# Side-chain swaps in a nanobody directed at a helix-turn-helix protein

The target was a helix-turn-helix domain-containing protein from Caulobacteraceae, possibly a single domain of it. Its site comprised an arginine-rich helical surface and the adjoining loops. All binding effects and structures described here came from computational prediction, not laboratory measurement.

Target sequence: MRRIAVKLSPRQIQCLDLVRLGRTSPQIAQVLGLSARTVDQYVAEACARLQARNRTHAVAESLRLGLISQTTATASRPSRGVR

Starting nanobody: QVQLVESGGGLVQPGGSLRLSCVASGFTFSPDYVALMGWFRQAPGKEREGLSRILSSDPSYTSYSDSVKGRFTISRDNAKNTVYLQMNSLKPEDTAVYYCARIDYSVGGDGNTEYWGQGTQVTVSS

Folding the sequences together gives this model.
Amino acid sequence: MRRIAVKLSPRQIQCLDLVRLGRTSPQIAQVLGLSARTVDQYVAEACARLQARNRTHAVAESLRLGLISQTTATASRPSRGVR
Amino acid sequence: QVQLVESGGGLVQPGGSLRLSCVASGFTFSPDYVALMGWFRQAPGKEREGLSRILSSDPSYTSYSDSVKGRFTISRDNAKNTVYLQMNSLKPEDTAVYYCARIDYSVGGDGNTEYWGQGTQVTVSS
Repeated sequence: MRRIAVKLSPRQIQCLDLVRLGRTSPQIAQVLGLSARTVDQYVAEACARLQARNRTHAVAESLRLGLISQTTATASRPSRGVR
Repeated sequence: QVQLVESGGGLVQPGGSLRLSCVASGFTFSPDYVALMGWFRQAPGKEREGLSRILSSDPSYTSYSDSVKGRFTISRDNAKNTVYLQMNSLKPEDTAVYYCARIDYSVGGDGNTEYWGQGTQVTVSS
């Protein structure tokens, strides 16, 4: 059993979470202020790190490993109301 | 024409060390792919086992199977287009054919493409 967890970057996590919600790369790009090409790059890197065959498999693996359910922005600070 | 060629296998005593090399040729950098390179092995009667991998887009991203963690180290030399597997504290159960592989993940496309070397035999025995 593998002991070293797969680690995804914050951007990779954001992209996969939006893929999980059914967003296309252009839609994700609009949400995140990126280009669709950049979103596709983050998704491909996530697939490589997860060794997933495609983005659907990457979402499934991320959920199984707890990676995207852990992206609820615990690293994001509430910006409204500052502190 | 892409090619991966492994070398450095051989016979070694238990507790010994070997360094495998995988020379890659014919691969051109392409922003349309993210490349993962790795080492795999297959012992007789067993399925092929992934051992270690290194990511081309972020070479600090490496991972190891539990069976080799702490004993094996993957590294690369970009100038030589070569990936290495340093194998320390070898055991008889490490006896296998060792393969280098590259997996290209399509950016914006479907799936991946796998490239495999021919393999190099490693035998750990007294």

The nanobody initially used all three binding loops (CDRs). In CDR1, Pro31 and Asp32 engaged target Arg37, while Val34 rested on target Ala44 and Glu45. In CDR2, Asp58 and Tyr61 met target Arg49. In CDR3, Tyr105 and Val107 lay along the target between Asp40 and Gln51. Each mutant was built from, and compared with, the best design so far, called the incumbent.

## Mutant 1

If L36A, S60P, G108S and N112F were made, the prediction indicated, binding would be severely compromised. Binder Leu36 had rested against target Gln51, whereas the other three positions made marginal contact at most. No reliable pose emerged to explain the loss.

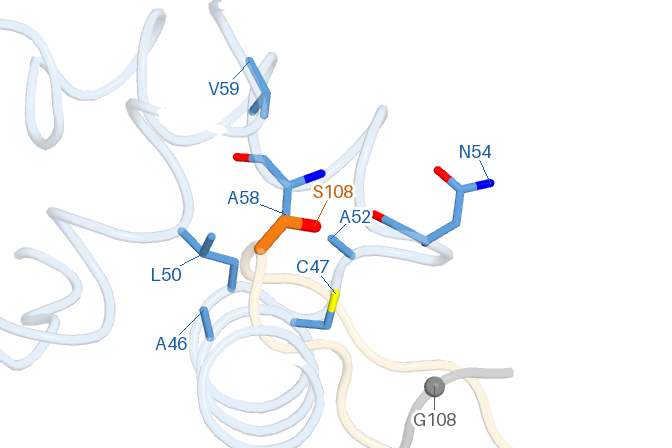
G108S, overlaid on the earlier pose near target Cys47, Ala52 and Asn54, with the old side chain gray, the new one orange and target residues blue. These views use one predicted model apiece and draw its polar contacts as dashes; the description keeps to bonds found in a majority of the models.

## Mutant 2

The predicted effect of P31S and N112F was favorable for binding. Binder Ser31 kept proline's backbone hydrogen bond to target Arg37 and added one through its hydroxyl. In CDR3, Phe112 lay against target Arg53, which asparagine had only grazed; aromatic rings pair well with arginine's flat, charged end. Either swap could have helped, and both entered the incumbent.

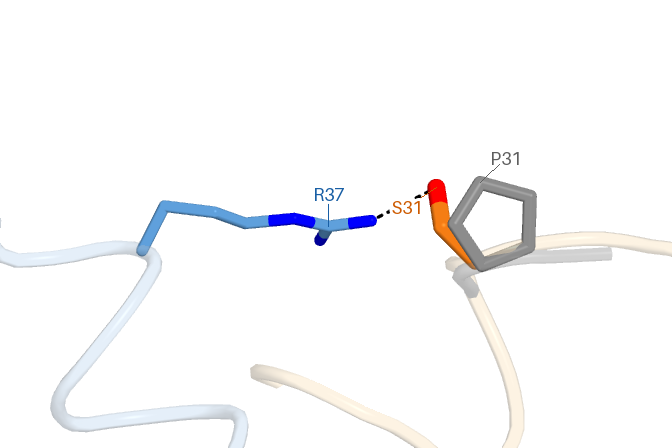
P31S beside target Arg37.

## Mutant 3

As for S31Y, Y105W and D110I, the mutant was predicted to bind far more loosely. Binder Ser31 had bonded to target Arg37, Tyr105 had covered target Cys47 and Ala48, and Asp110 had adjoined target Asn54. Bulkier or greasier replacements may have fitted poorly, but no dependable pose showed how.

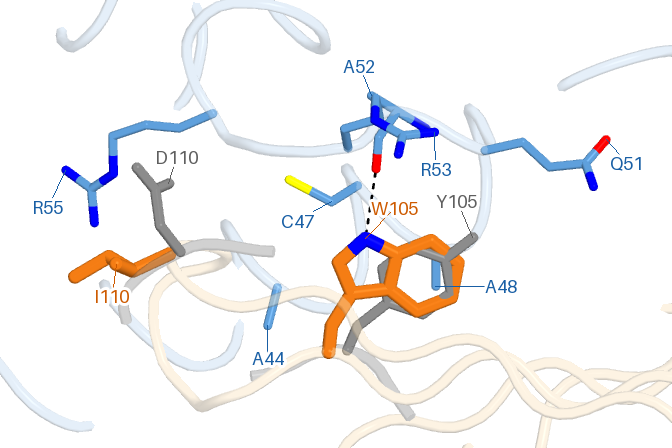
Y105W and D110I with target Cys47, Ala48 and Arg55.

## Mutant 4

In the model, S31W, Y61W, V107Y and F112N rendered the binder less sticky toward the target. Binder Trp31 lost target Arg37, and Asn112 merely brushed target Arg53, undoing the earlier gains. Binder Trp61 kept target Arg49 but not Lys7.

Binder Tyr107 gained a hydrogen bond to target Gln41, and CDR3 backbone bonding moved from target Arg53 to Asp40 and Arg55. These additions apparently did not offset the losses.

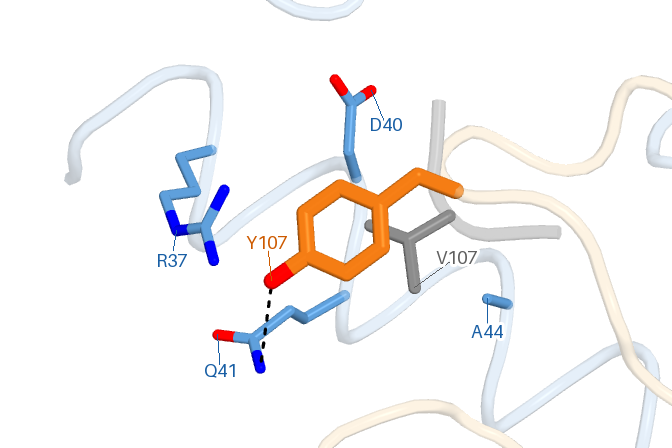
V107Y among target Arg37, Asp40, Gln41 and Ala44.

## Mutant 5

With S31Y, D32E and G111V, the binder was predicted to hold the target much less firmly. Binder positions 31 and 32 both released target Arg37, although glutamate preserved the negative charge, suggesting that geometry mattered too. Binder Val111 lost the backbone hydrogen bond to target Arg53, perhaps because valine cannot adopt all of glycine's conformations.

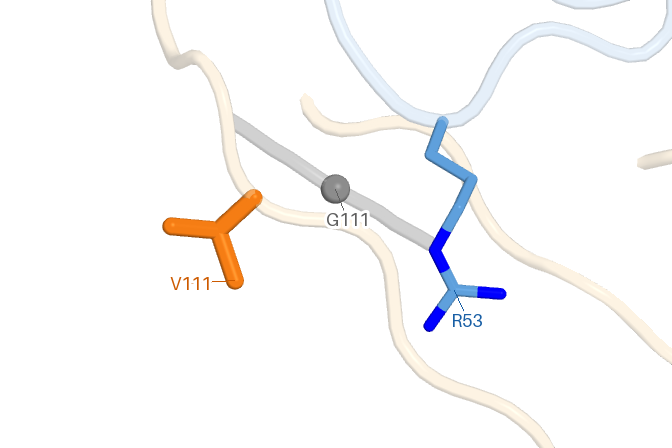
G111V beside target Arg53.

## Mutant 6

Were S60P and E114R introduced, binding would be expected to suffer greatly. Neither binder position had consistently touched the target, and the mutant could not be placed reliably, so contacts offered no explanation. Proline, also present in mutant 1, may have distorted CDR2.

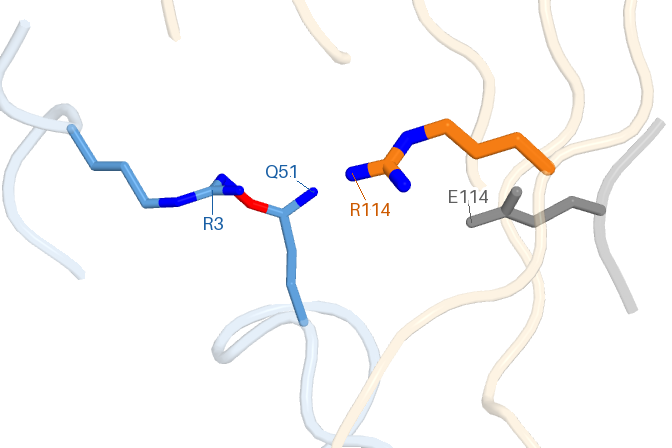
E114R, overlaid on the earlier pose, with target Arg3 and Gln51.

## Mutant 7

For L36I, P59D, Y61F and F112Q, the computed effect on binding was strongly unfavorable. The swaps removed the ring resting on target Arg53, reshaped the side chain at target Gln51, and stripped the hydroxyl from binder Tyr61 near target Lys7 and Arg49. The pose was uncertain and their contributions inseparable.

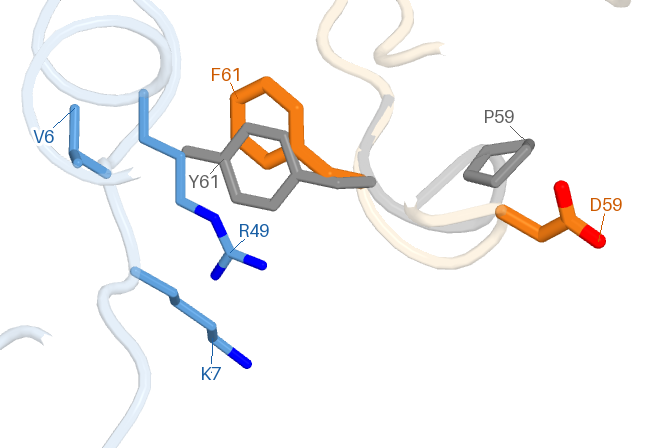
Y61F and P59D, overlaid on the earlier pose, with target Val6, Lys7 and Arg49.

## Mutant 8

In the case of S31R, V34Y, L55S and G111Y, modelled binding was far looser. No trustworthy pose resulted. Plausibly, binder Arg31 repelled target Arg37, or the tyrosines crowded places where compact Val34 and Gly111 had approached the target closely.

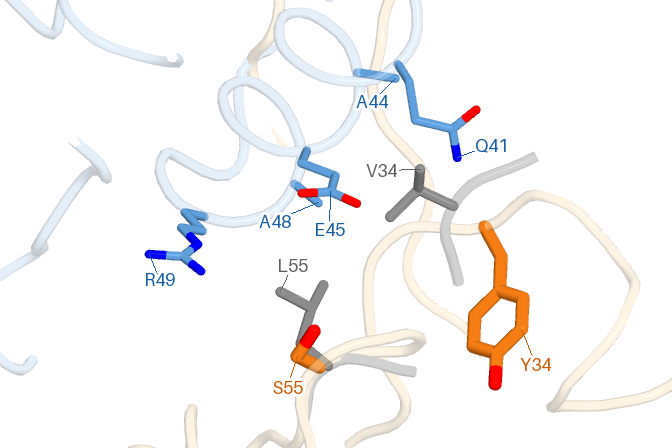
V34Y and L55S, overlaid on the earlier pose, with target Ala44, Glu45, Ala48 and Arg49.

## Mutant 9

D32Y and Y61M left the binder much less sticky in the prediction. Uncharged binder Tyr32 lost the salt bridge to target Arg37, while Met61 still lay against target Arg49 and exchanged target Lys7 for Ile4. The missing charge pair was a plausible cause, though it was not isolated.

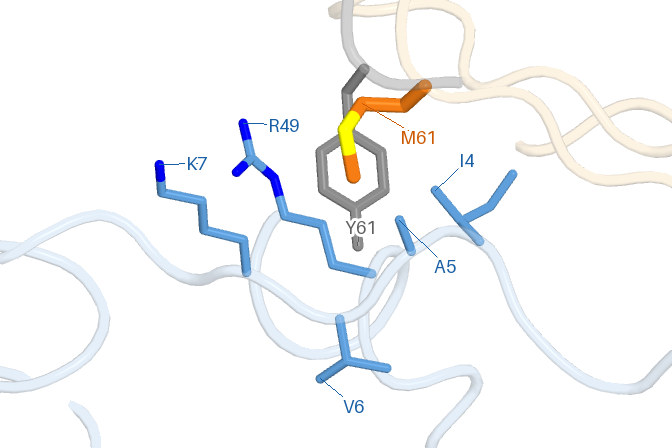
Y61M with target Ile4, Lys7 and Arg49.

## Mutant 10

With R53E, Y61F, S106E and D110S, the modelled binder held the target far less firmly. The binder's own Arg53, which had leaned on target Gln51, reversed its charge, and binder Glu106 put an acid where serine had skimmed target Ala44. Either might have been disruptive, but the complex was too uncertain to tell.

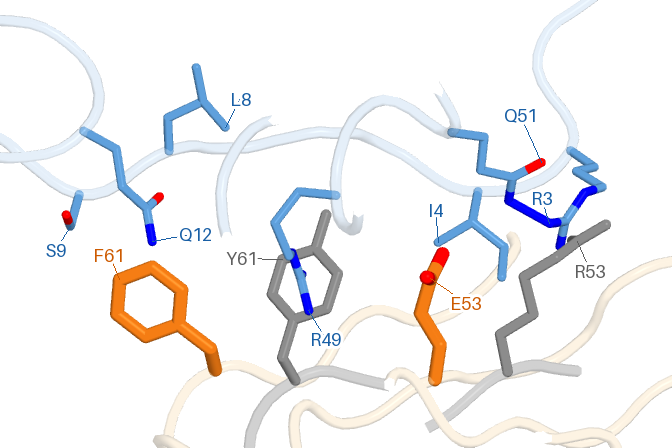
Y61F and R53E with target Arg3, Arg49 and Gln51.

## Mutant 11

If Y61S, V107W, G108N and D110Y were made, binding would be expected to weaken sharply. Binder Val107 had nestled among target Arg37, Asp40, Gln41 and Ala44, where tryptophan may have been too large, and binder Ser61 lacked the ring that had covered target Arg49. No credible pose tested either inference.

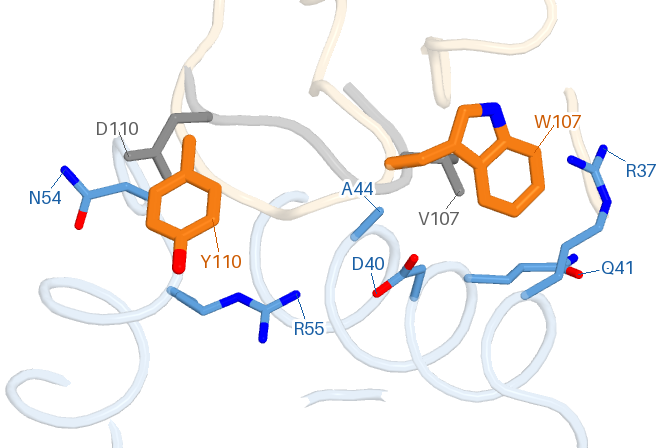
V107W and D110Y with target Asp40, Gln41, Asn54 and Arg55.

## Mutant 12

The predicted effect of S31D, Y61D and V107P was highly unfavorable. Binder Asp61 formed a salt bridge with target Arg49, but Asp31 lost target Arg37, and Pro107 scarcely reached target Asp40 and Ala44. The binder shifted, and CDR3 backbone bonding rearranged as in mutant 4. Adding acids near arginines was evidently insufficient.

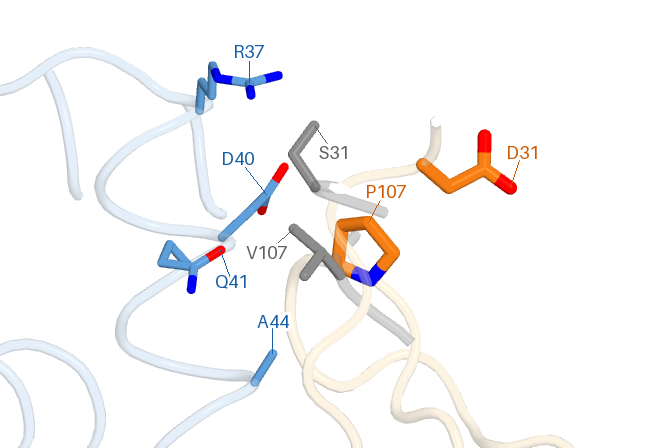
V107P and S31D with target Arg37, Asp40, Gln41 and Ala44.

## Mutant 13

As for S31D, V34Y, V107Y and F112D, predicted binding was much looser. Two binder valines that had sat on the target helix became bulky, and an acid replaced the ring against target Arg53. Disturbed packing was conceivable, although the mutant had no well-defined pose.

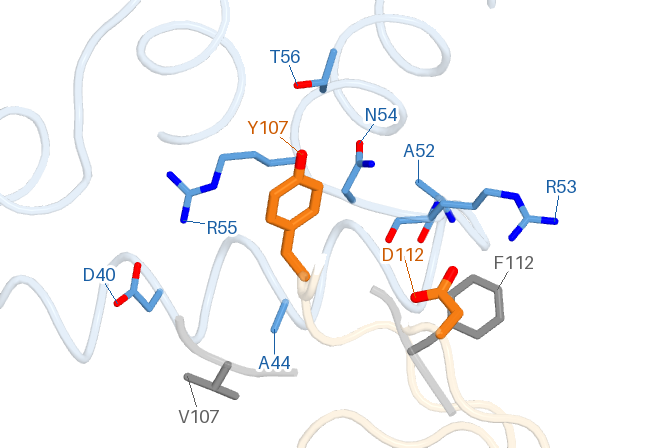
V107Y and F112D, overlaid on the earlier pose, with target Asp40, Ala44 and Arg53.

## Mutant 14

In the model, F29S, L36A, P59G and E114R rendered the binder stickier toward the target. None of the new residues made lasting contact, and binder Ala36 gave up target Gln51. Elsewhere, binder Leu55 settled onto target Ala48, and binder Tyr61 hydrogen-bonded to the backbone of target Lys7. The benefit seemed indirect, perhaps from a more pliable CDR2.

All four swaps joined the incumbent. L36A and E114R had earlier appeared only alongside S60P, strengthening suspicion of that proline.

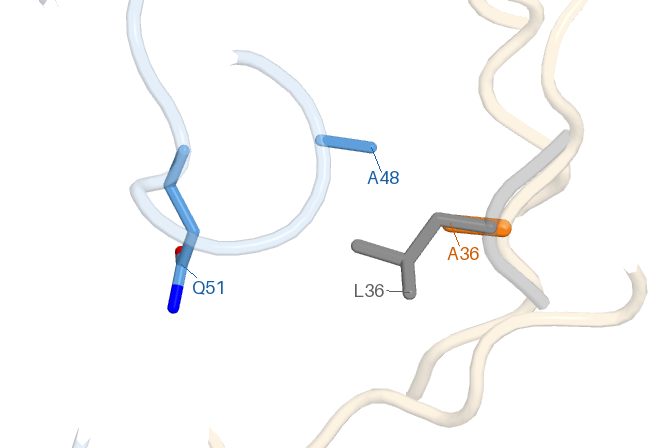
L36A with target Ala48 and Gln51.

## Mutant 15

With Y61F, Y105F, V107T and G111R, the binder was computed to hold on far less firmly. Binder Phe61 lacked the hydroxyl for bonding to target Lys7, Thr107 made a packing residue polar, and Arg111 brought like charge toward target Arg53. Without a reliable pose, these remained possible causes only.

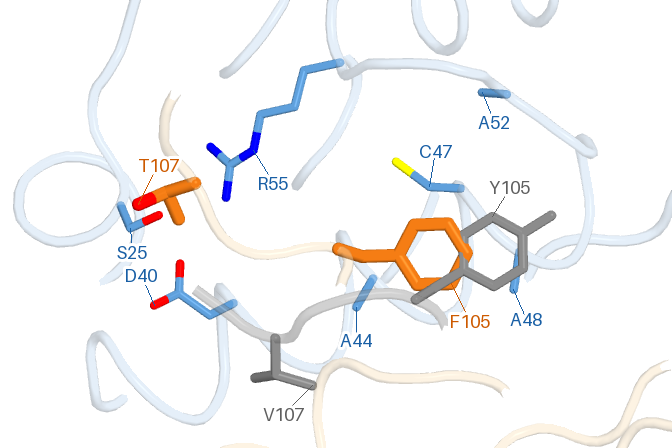
Y105F and V107T with target Asp40, Ala44, Cys47 and Ala48.

## Mutant 16

Were Y105R, S106G and D110T made, binding would be badly compromised, according to the prediction. Binder Tyr105 had covered target Cys47 and Ala48, a nonpolar patch probably ill suited to arginine, and the binder lost an acid beside target Asn54. The mutant's placement was unresolved.

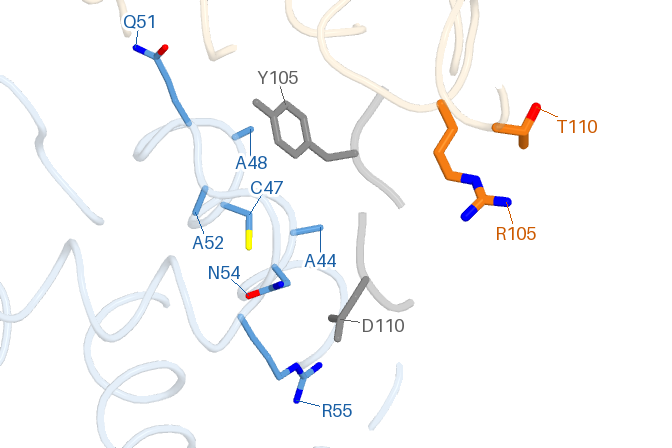
Y105R and D110T, overlaid on the earlier pose, with target Cys47, Ala48 and Asn54.

## Mutant 17

For S31N, D32S, S57T and G108K, the computed effect was very unfavorable. Binder Asn31 only grazed target Arg37 and Ser32 lost the salt bridge, again implicating this anchor. Binder Thr57 retained serine's hydrogen bond to target Glu45, while Lys108 brushed the like-charged target Arg55 and binder Asp110 left target Asn54.

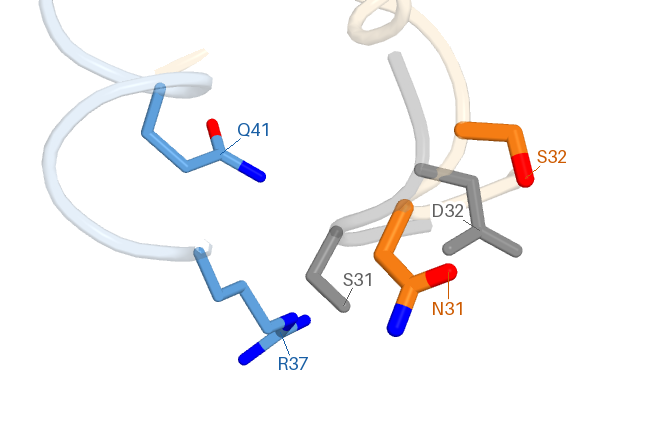
S31N and D32S with target Arg37 and Gln41.

## Mutant 18

In the case of S56L, G108S and F112Y, the mutant was predicted to bind more tightly. Binder Tyr112 kept a ring against target Arg53, while Leu56 and Ser108 made no persistent contact. Binder Ser63, in the framework, gained a hydrogen bond to target Gln51, and binder Asp110 settled against target Arg55, bonding to its backbone. These gains may have outweighed the lost bond between binder Gly111 and target Arg53. All three swaps were kept.

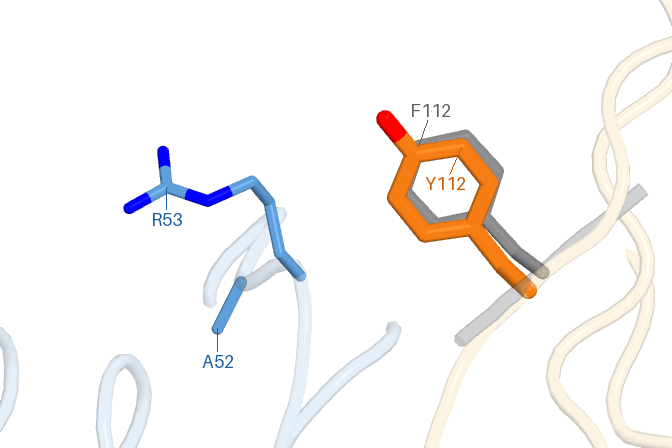
F112Y with target Ala52 and Arg53.

## The best design and what the target favored

Mutant 18 was the best design overall, with predicted binding far better than at the start. It carried F29S, P31S, L36A, S56L, P59G, G108S, N112Y and E114R.

Final sequence: QVQLVESGGGLVQPGGSLRLSCVASGFTSSSDYVAAMGWFRQAPGKEREGLSRILLSDGSYTSYSDSVKGRFTISRDNAKNTVYLQMNSLKPEDTAVYYCARIDYSVSGDGYTRYWGQGTQVTVSS

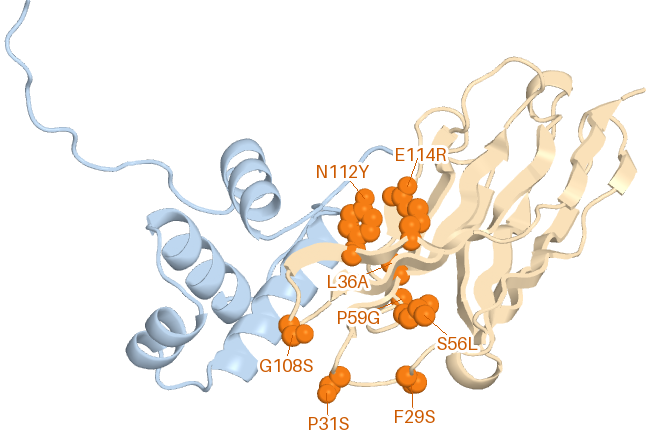
The final complex, with the target pale blue, the binder pale orange and side chains differing from the start as orange spheres.

The predictions favored a suitable partner for each arginine at the heart of the site. Target Arg37 took the small hydroxyl of binder Ser31 and the short acid of Asp32, and target Arg55 formed a salt bridge with binder Asp110. Target Arg49 took binder Tyr61, which offered both packing and hydrogen bonding, and target Arg53 accepted phenylalanine or tyrosine at binder position 112. Along the helix, the favored binder kept compact Val34 and Val107, nonpolar Leu55 and aromatic Tyr105, with its Arg53 and Ser63 meeting target Gln51.

The predictions disfavored mutants that lost target Arg37, enlarged binder Val34, Val107 or Gly111, replaced binder Tyr61, Tyr105 or Asp110, or placed proline at binder position 60. Because swaps always came in groups, these preferences remained inferences about individual residues.